# Designing an antibody Fv against an Opitutae RES domain-containing protein

The target is a RES domain-containing protein from Opitutae: MNFRLDYNRSAFAIFEVTFFGGLTPTWREESGFPAIYATEQEAQIEIAEMLILQLGQFIAGEREFDDAQSISDFILPVKVWSDGSIETERGRRFGAEPW

The starting heavy (HC) and light (LC) chains, each numbered sequentially, are: VH: DVQLQESGPSLVKPSQTLSLTCSVTGDSITRGQWSWIRKFPGNRLEYMGYVLYDGRIYYNPSLKSRISITRDTSKNQYYLDLNSVTTEDTATYYCANLARGYWGQGTLVTVSA VL: DIVLTQSPATLSVTPGNSVSLSCRASQSVYFSLHWYQQKSHESPRLLIKYTKELASGIPSRFRGRGRGTRFRLSINSVETEDFGMYFCQQAFLLPYTFGGGTKLEIK

Co-folded model of the target and the binder:
Amino acid sequence: MNFRLDYNRSAFAIFEVTFFGGLTPTWREESGFPAIYATEQEAQIEIAEMLILQLGQFIAGEREFDDAQSISDFILPVKVWSDGSIETERGRRFGAEPW
Amino acid sequence: DVQLQESGPSLVKPSQTLSLTCSVTGDSITRGQWSWIRKFPGNRLEYMGYVLYDGRIYYNPSLKSRISITRDTSKNQYYLDLNSVTTEDTATYYCANLARGYWGQGTLVTVSA
Amino acid sequence: DIVLTQSPATLSVTPGNSVSLSCRASQSVYFSLHWYQQKSHESPRLLIKYTKELASGIPSRFRGRGRGTRFRLSINSVETEDFGMYFCQQAFLLPYTFGGGTKLEIK
Repeated sequence: MNFRLDYNRSAFAIFEVTFFGGLTPTWREESGFPAIYATEQEAQIEIAEMLILQLGQFIAGEREFDDAQSISDFILPVKVWSDGSIETERGRRFGAEPW
Repeated sequence: DVQLQESGPSLVKPSQTLSLTCSVTGDSITRGQWSWIRKFPGNRLEYMGYVLYDGRIYYNPSLKSRISITRDTSKNQYYLDLNSVTTEDTATYYCANLARGYWGQGTLVTVSA
Repeated sequence: DIVLTQSPATLSVTPGNSVSLSCRASQSVYFSLHWYQQKSHESPRLLIKYTKELASGIPSRFRGRGRGTRFRLSINSVETEDFGMYFCQQAFLLPYTFGGGTKLEIK
């Protein structure tokens, strides 16, 4: 008997709220699966890098100030299944999306 | 309600200077980035350059020293001069604020003897 | 300069079906990739900014995704007004560059 089938592990992912109030991963790997981060700090660093880019875009006149100074995306803890899909604490599950 | 409008001659002879004006209403050119873009026959788009909110300028290196972009903040207008034109400069020219998604309607400039 | 390669060049679709358009960058543009629609005799219309942000007034059937060098524009349930040219544009490094376009046409 193989007890490791469908076993999940803890990680973090970055999400956004869609227009209809739904939830979606902000970033995906080339495989199509959601990008995951081993620690909350790694996910926080990604958001910080996004903010730095956005502020640079404002300085270059490419983006509005109010838009540049904040990120609406947020971090949630997730379980990662053996197939690479992720699941939020509320049971929402995200698999691969084709390119 | 923001509007951008290109104006200038539609026909230019080779070796002359192509000169266009972008008139902006509903927003100030002292905010953001104000660009010139052209679309060649065959749907190829080329970014030409910008004037920034503080008057700083960028030119696409592909246009080398042929391009000049200037502005007049009292008229809320900015300008394109392209020197020494050839038939390869035949295109539809747009002024735009790309960050805001504002585009003029475009003006076709034909370079022909 | 960063080269953007769009595929397919032409995409034929029956209204009501969904489609996906591809844009590939010659080097990473991070998330600084925009999508435009251009219909005959009209100016480009901004659809998606910064990979996934819908521009003002754009219906939610349009969705952008990607990061780095590979990007997609999806149109869920294509409507008759969606036919026309679609261009991607990178805003990561100057000069900004545009893709060659995808023509979306009725099947």

Every structure here is computed, and each change is judged by a prediction of the interface, with nothing measured.

## Aromatic LC residues and the HC loops

What happens when HC L52G and LC F31Y are made together? HC Leu52 grazes the target's Ile59, Ala60 and Gly61, while LC Phe31 rests against its Trp27, Met50, Leu53 and Gln54. Predicted affinity falls, and the starting design remains the incumbent, the best so far. LC Tyr31 keeps those neighbors and adds hydrogen bonds to Gln54 and the Met50 backbone, whereas HC Gly52 loses touch with the target. Glycine may loosen its loop, but this trial cannot separate the substitutions.

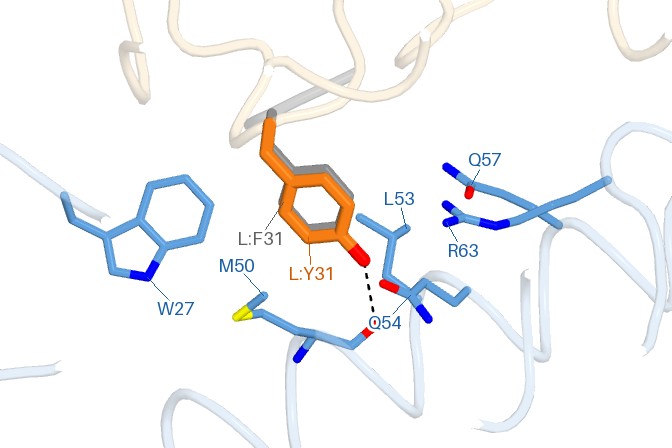
LC F31Y near the target's Trp27, Met50, Leu53 and Gln54, with the old side chain gray, the new one orange and target residues blue. Dashes in these pictures mark polar contacts in a single prediction; the description keeps to bonds found in a majority of the models.

How does LC Y50R fare? The tyrosine lies against the target's Gln57 and Arg63 and hydrogen-bonds to its Glu62 backbone. Predicted binding is weaker, so the incumbent stays. The variant cannot be placed with confidence, but the flat ring is plausibly missed, and a positive charge may sit poorly beside the target's Arg63.

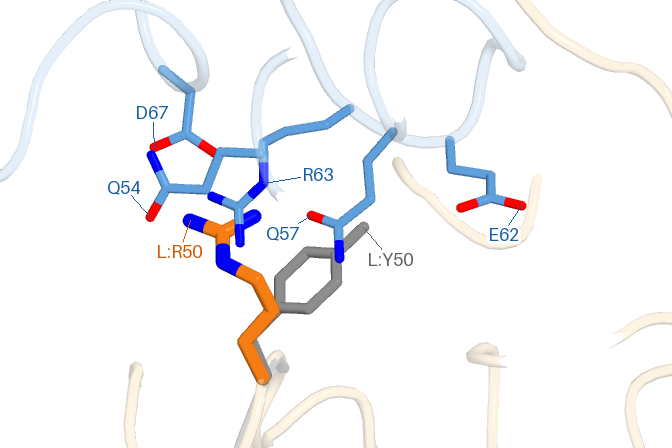
LC Y50R laid onto the earlier design's pose, with the target's Gln57, Glu62 and Arg63.

What does a methyl group do in HC G32A, where the glycine only brushes the target's Gly61? It is predicted to be harmless, though without a gain it is not kept. Alanine makes the same faint contact, suggesting room for a small side chain but little to grip.

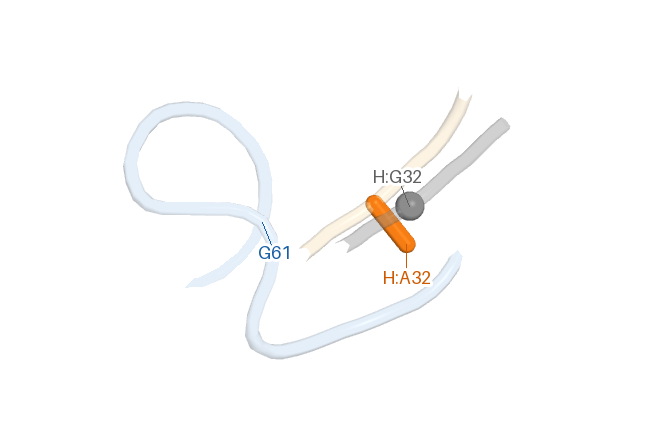
HC G32A beside the target's Gly61.

And HC R56V, which replaces an arginine just within reach of the target's Ile59? Predicted affinity is essentially unchanged, and the incumbent stands. Valine makes no lasting contact, so the arginine probably contributes little to the interface.

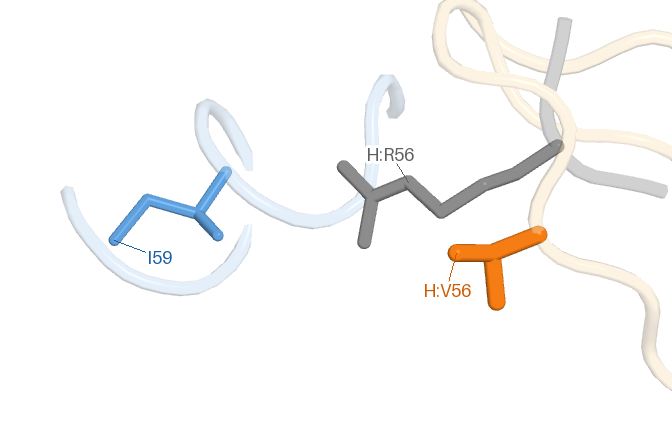
HC R56V with the target's Ile59.

## Around the LC loops and HC Tyr53

What follows from LC L94N, at a CDR3 leucine with no consistent partner on the target? Predicted affinity rises, and this becomes the incumbent. The asparagine has no partner either, so local contacts do not explain the gain. Elsewhere, LC Arg65 trades a hydrogen bond to the target's Pro98 backbone for packing against its Trp99, LC Arg67 gains a salt bridge to its Glu29, and LC Ser32 lets go of its Gln57. The effect may be indirect.

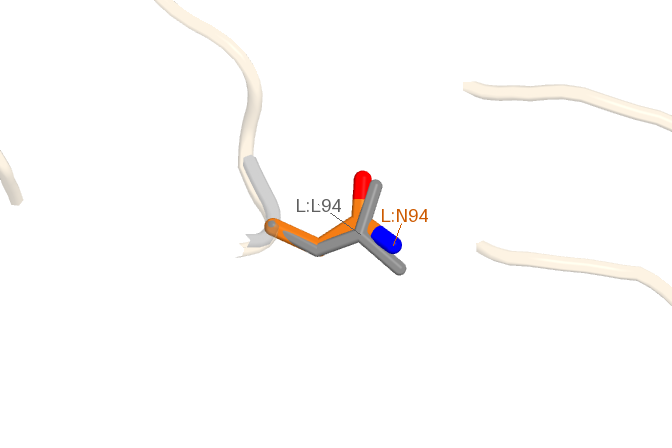
LC L94N, with the old binder laid onto the new pose and no target residue close enough to draw.

What about LC Y30A together with LC K52N? The tyrosine leans on the target's Leu53. The lysine forms a salt bridge with the target's Glu16, hydrogen-bonds to its Thr26 backbone and lies along its Trp27. Predicted binding is much weaker, and neither substitution is kept. Alanine scarcely reaches Leu53, and asparagine holds only a hydrogen bond to Glu16. Lost packing, lost charge pairing or both could be responsible.

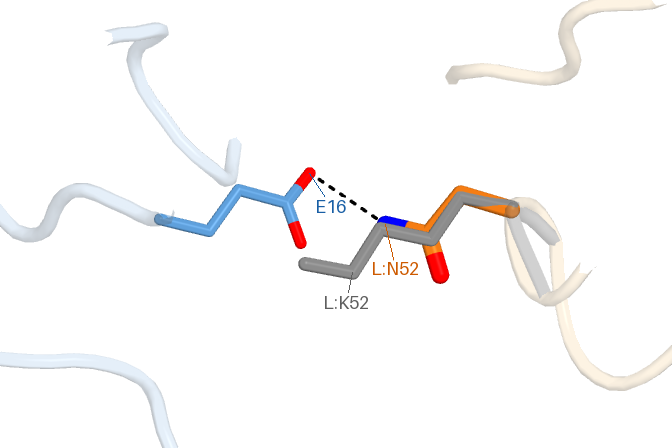
LC K52N near the target's Glu16, with the old binder laid onto the new pose.

How does the interface respond to HC Y53K? This tyrosine hydrogen-bonds to the backbone of the target's Ile59 and covers its Gly61. The substitution is predicted to be very harmful and is dropped. No reliable pose emerges. A ring can lie flat on the backbone that a glycine exposes, and flexible, charged lysine is probably a poor stand-in.

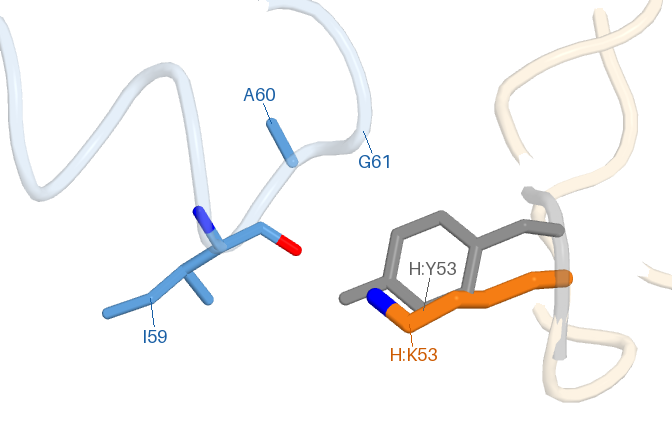
HC Y53K with the target's Ile59, Ala60 and Gly61.

Where does LC F31I lead, given that the phenylalanine now sits against the target's Trp27, Met50 and Leu53? Predicted affinity is lower, leaving the incumbent in place. Isoleucine keeps Trp27 and Leu53 but misses Met50, and the salt bridge from LC Arg67 to the target's Glu29 disappears. Although still hydrophobic, the shorter, branched side chain probably fills this site less well than a ring.

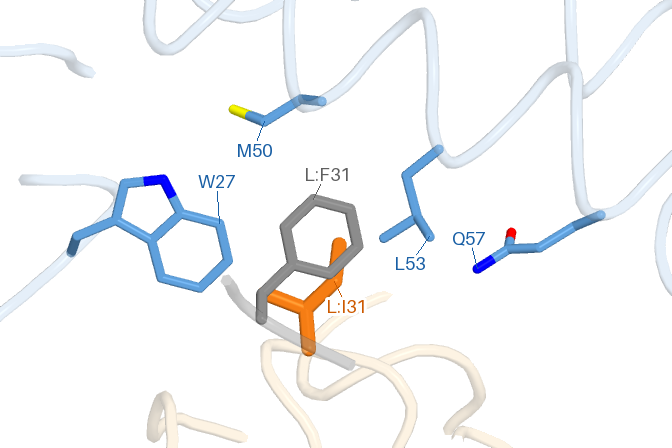
LC F31I among the target's Trp27, Met50, Leu53 and Gln57.

What comes of LC Y96N, replacing a tyrosine that hydrogen-bonds to the target's Glu62? Predicted binding weakens, so the tyrosine stays. Asparagine makes no regular contact with the target, and LC Tyr50 also loses its hydrogen bond to Glu62. Asparagine is polar but apparently lacks the bulk or reach for this site.

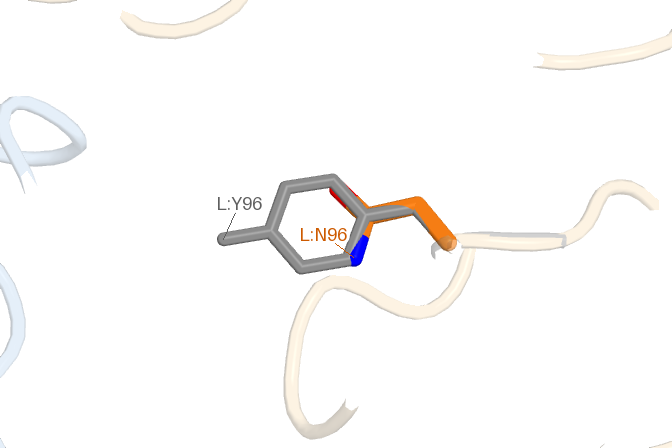
LC Y96N, with the old binder laid onto the new pose and no target residue near enough to show.

How does a hydrophobic replacement do in LC Y50I? In the incumbent, the tyrosine presses against the target's Gln57 and hydrogen-bonds to its Glu62. Predicted affinity falls sharply, and the substitution is discarded. As with arginine, the pose is too uncertain to read. Together, these trials suggest that neither charge nor hydrophobicity alone replaces tyrosine's ring and hydroxyl.

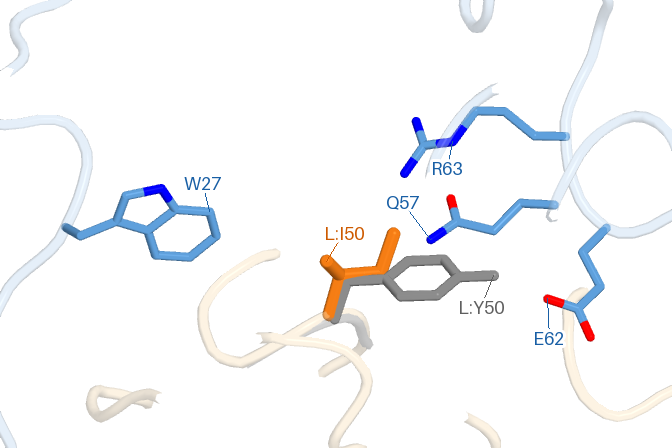
LC Y50I laid onto the earlier design's pose, with the target's Trp27, Gln57, Glu62 and Arg63.

## The LC against Leu53, Glu16, Trp27 and Glu62 of the target

What does removing a hydroxyl do in LC Y30F, where the ring lies on the target's Leu53? It is predicted to be helpful and joins LC L94N in the incumbent. Phenylalanine preserves the Leu53 contact, although LC Arg67 loses a salt bridge to the target's Glu46. A fully nonpolar ring may suit the leucine better, but no new contact accounts for the gain.

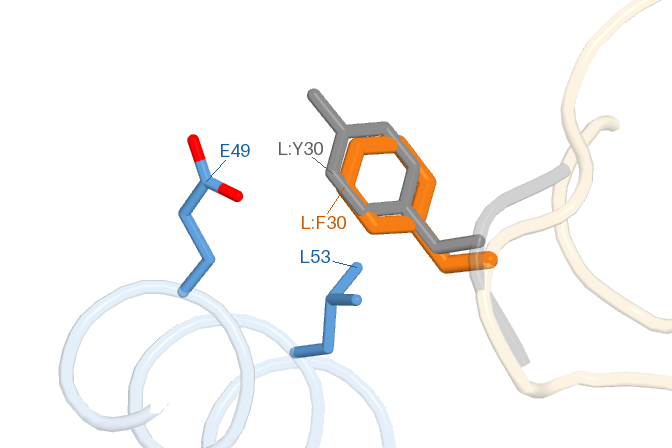
LC Y30F beside the target's Glu49 and Leu53.

What does LC K52N do by itself? The lysine still pairs with the target's Glu16, hydrogen-bonds to its Thr26 backbone and rests on its Thr26 and Trp27. Predicted affinity is far lower, and the lysine is retained. Asparagine only skims Glu16, and a new salt bridge from HC Arg31 to the target's Glu64 does not compensate. Lysine's length and charge both seem to matter. This substitution could thus explain the earlier paired loss, leaving the effect of LC Y30A unknown.

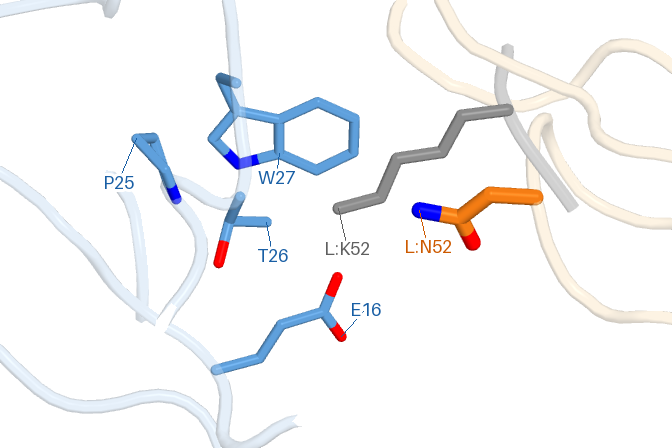
LC K52N with the target's Glu16, Pro25, Thr26 and Trp27.

And LC F31Y alone, with the phenylalanine still against the target's Trp27, Met50 and Leu53? Predicted binding is about the same, so the incumbent holds. Tyrosine stays on Trp27 but exchanges Met50 and Leu53 for packing and a hydrogen bond with the target's Glu46, apparently an even trade. This casts suspicion on HC L52G in the first trial, though the background has since changed.

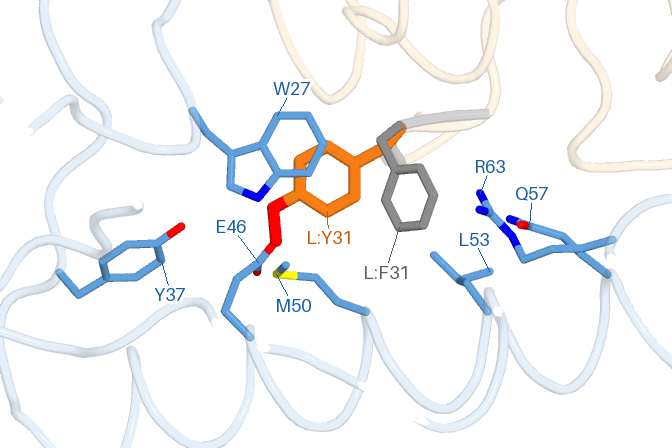
LC F31Y amid the target's Trp27, Glu46, Met50 and Leu53.

What if LC F31Y is paired with LC Y96H? The phenylalanine has the same neighbors as before, and LC Tyr96 both touches and hydrogen-bonds to the target's Glu62. Predicted binding is stronger, and both substitutions enter the incumbent. LC Tyr31 again engages the target's Trp27 and Glu46, while LC His96 only grazes its Glu62. Framework contacts also shift, with LC Arg63 settling against the target's Trp99. Since LC F31Y alone was neutral, the histidine probably makes the difference, by itself or in combination, though its faint contact does not show how.

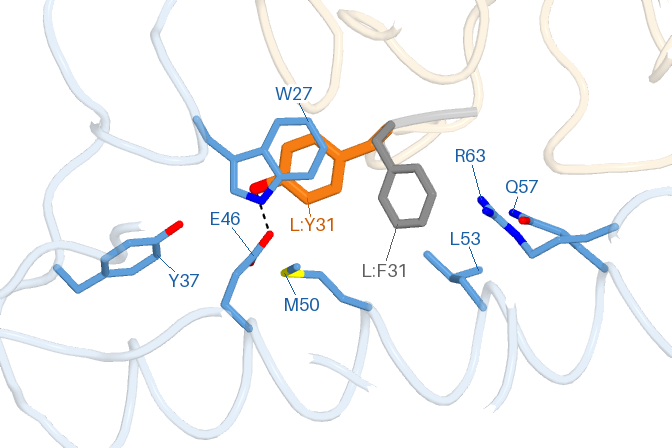
LC F31Y from the paired trial, with the target's Trp27, Tyr37, Glu46 and Met50.

What, then, of LC H96V, replacing that light touch on the target's Glu62? Predicted affinity drops steeply, and the histidine stays. Valine has no persistent target contact. Farther away, LC Thr51 leaves the target's Trp27, and LC Lys52 loses its hydrogen bond to the Thr26 backbone. Tyrosine and histidine both do better here than the smaller residues tried against them, so a polar ring may help set how the binder sits.

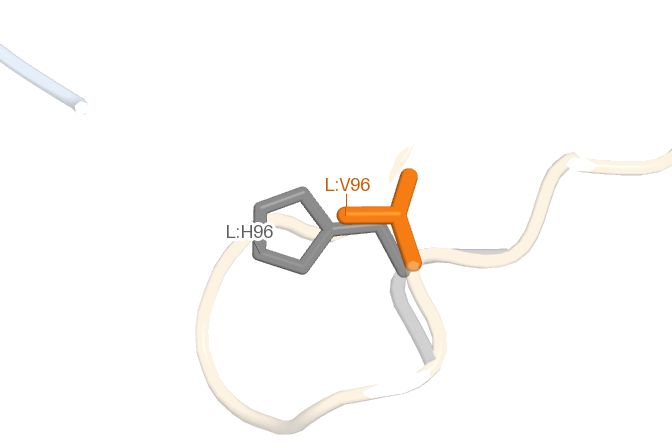
LC H96V, with the old binder laid onto the new pose and no target residue within drawing range.

## The whole interface

The best design carries LC Y30F, F31Y, L94N and Y96H, with the HC unchanged. Its modelled interface is confident, and its predicted affinity is far higher than at the start.

Its sequences are: VH: DVQLQESGPSLVKPSQTLSLTCSVTGDSITRGQWSWIRKFPGNRLEYMGYVLYDGRIYYNPSLKSRISITRDTSKNQYYLDLNSVTTEDTATYYCANLARGYWGQGTLVTVSA VL: DIVLTQSPATLSVTPGNSVSLSCRASQSVFYSLHWYQQKSHESPRLLIKYTKELASGIPSRFRGRGRGTRFRLSINSVETEDFGMYFCQQAFLNPHTFGGGTKLEIK

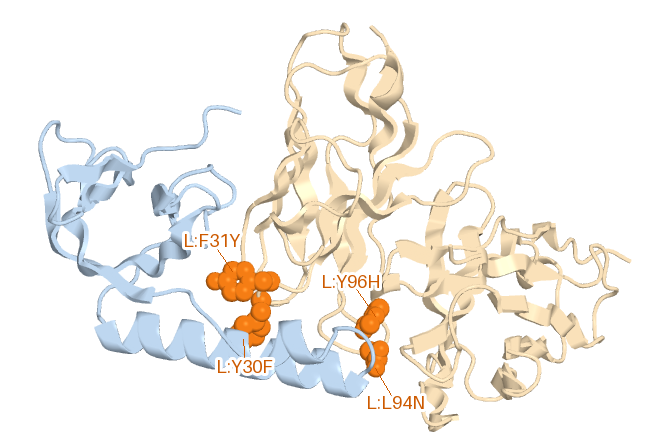
The final complex, with the target pale blue, the binder pale orange and side chains that differ from the start as orange spheres.

What does this target want from a binder? The predictions favor rings at several sites: LC Phe30 on the target's Leu53, phenylalanine or tyrosine at LC 31 against its Trp27, LC Tyr50 by its Gln57 and Arg63, and HC Tyr53 over its Gly61. They also favor a long, positive LC Lys52 reaching the target's Glu16, a polar ring at LC 96, and asparagine over leucine at LC 94.

The target's other glutamates meet arginines: HC Arg100 pairs with Glu64, and LC framework arginines pair with Glu29, Glu30 and Glu97, although no trial tests these. HC 32 and HC 56 tolerate the replacements tried. The predictions argue against giving up the rings at LC 31, LC 50, LC 96 or HC 53, and against making LC 52 short and neutral.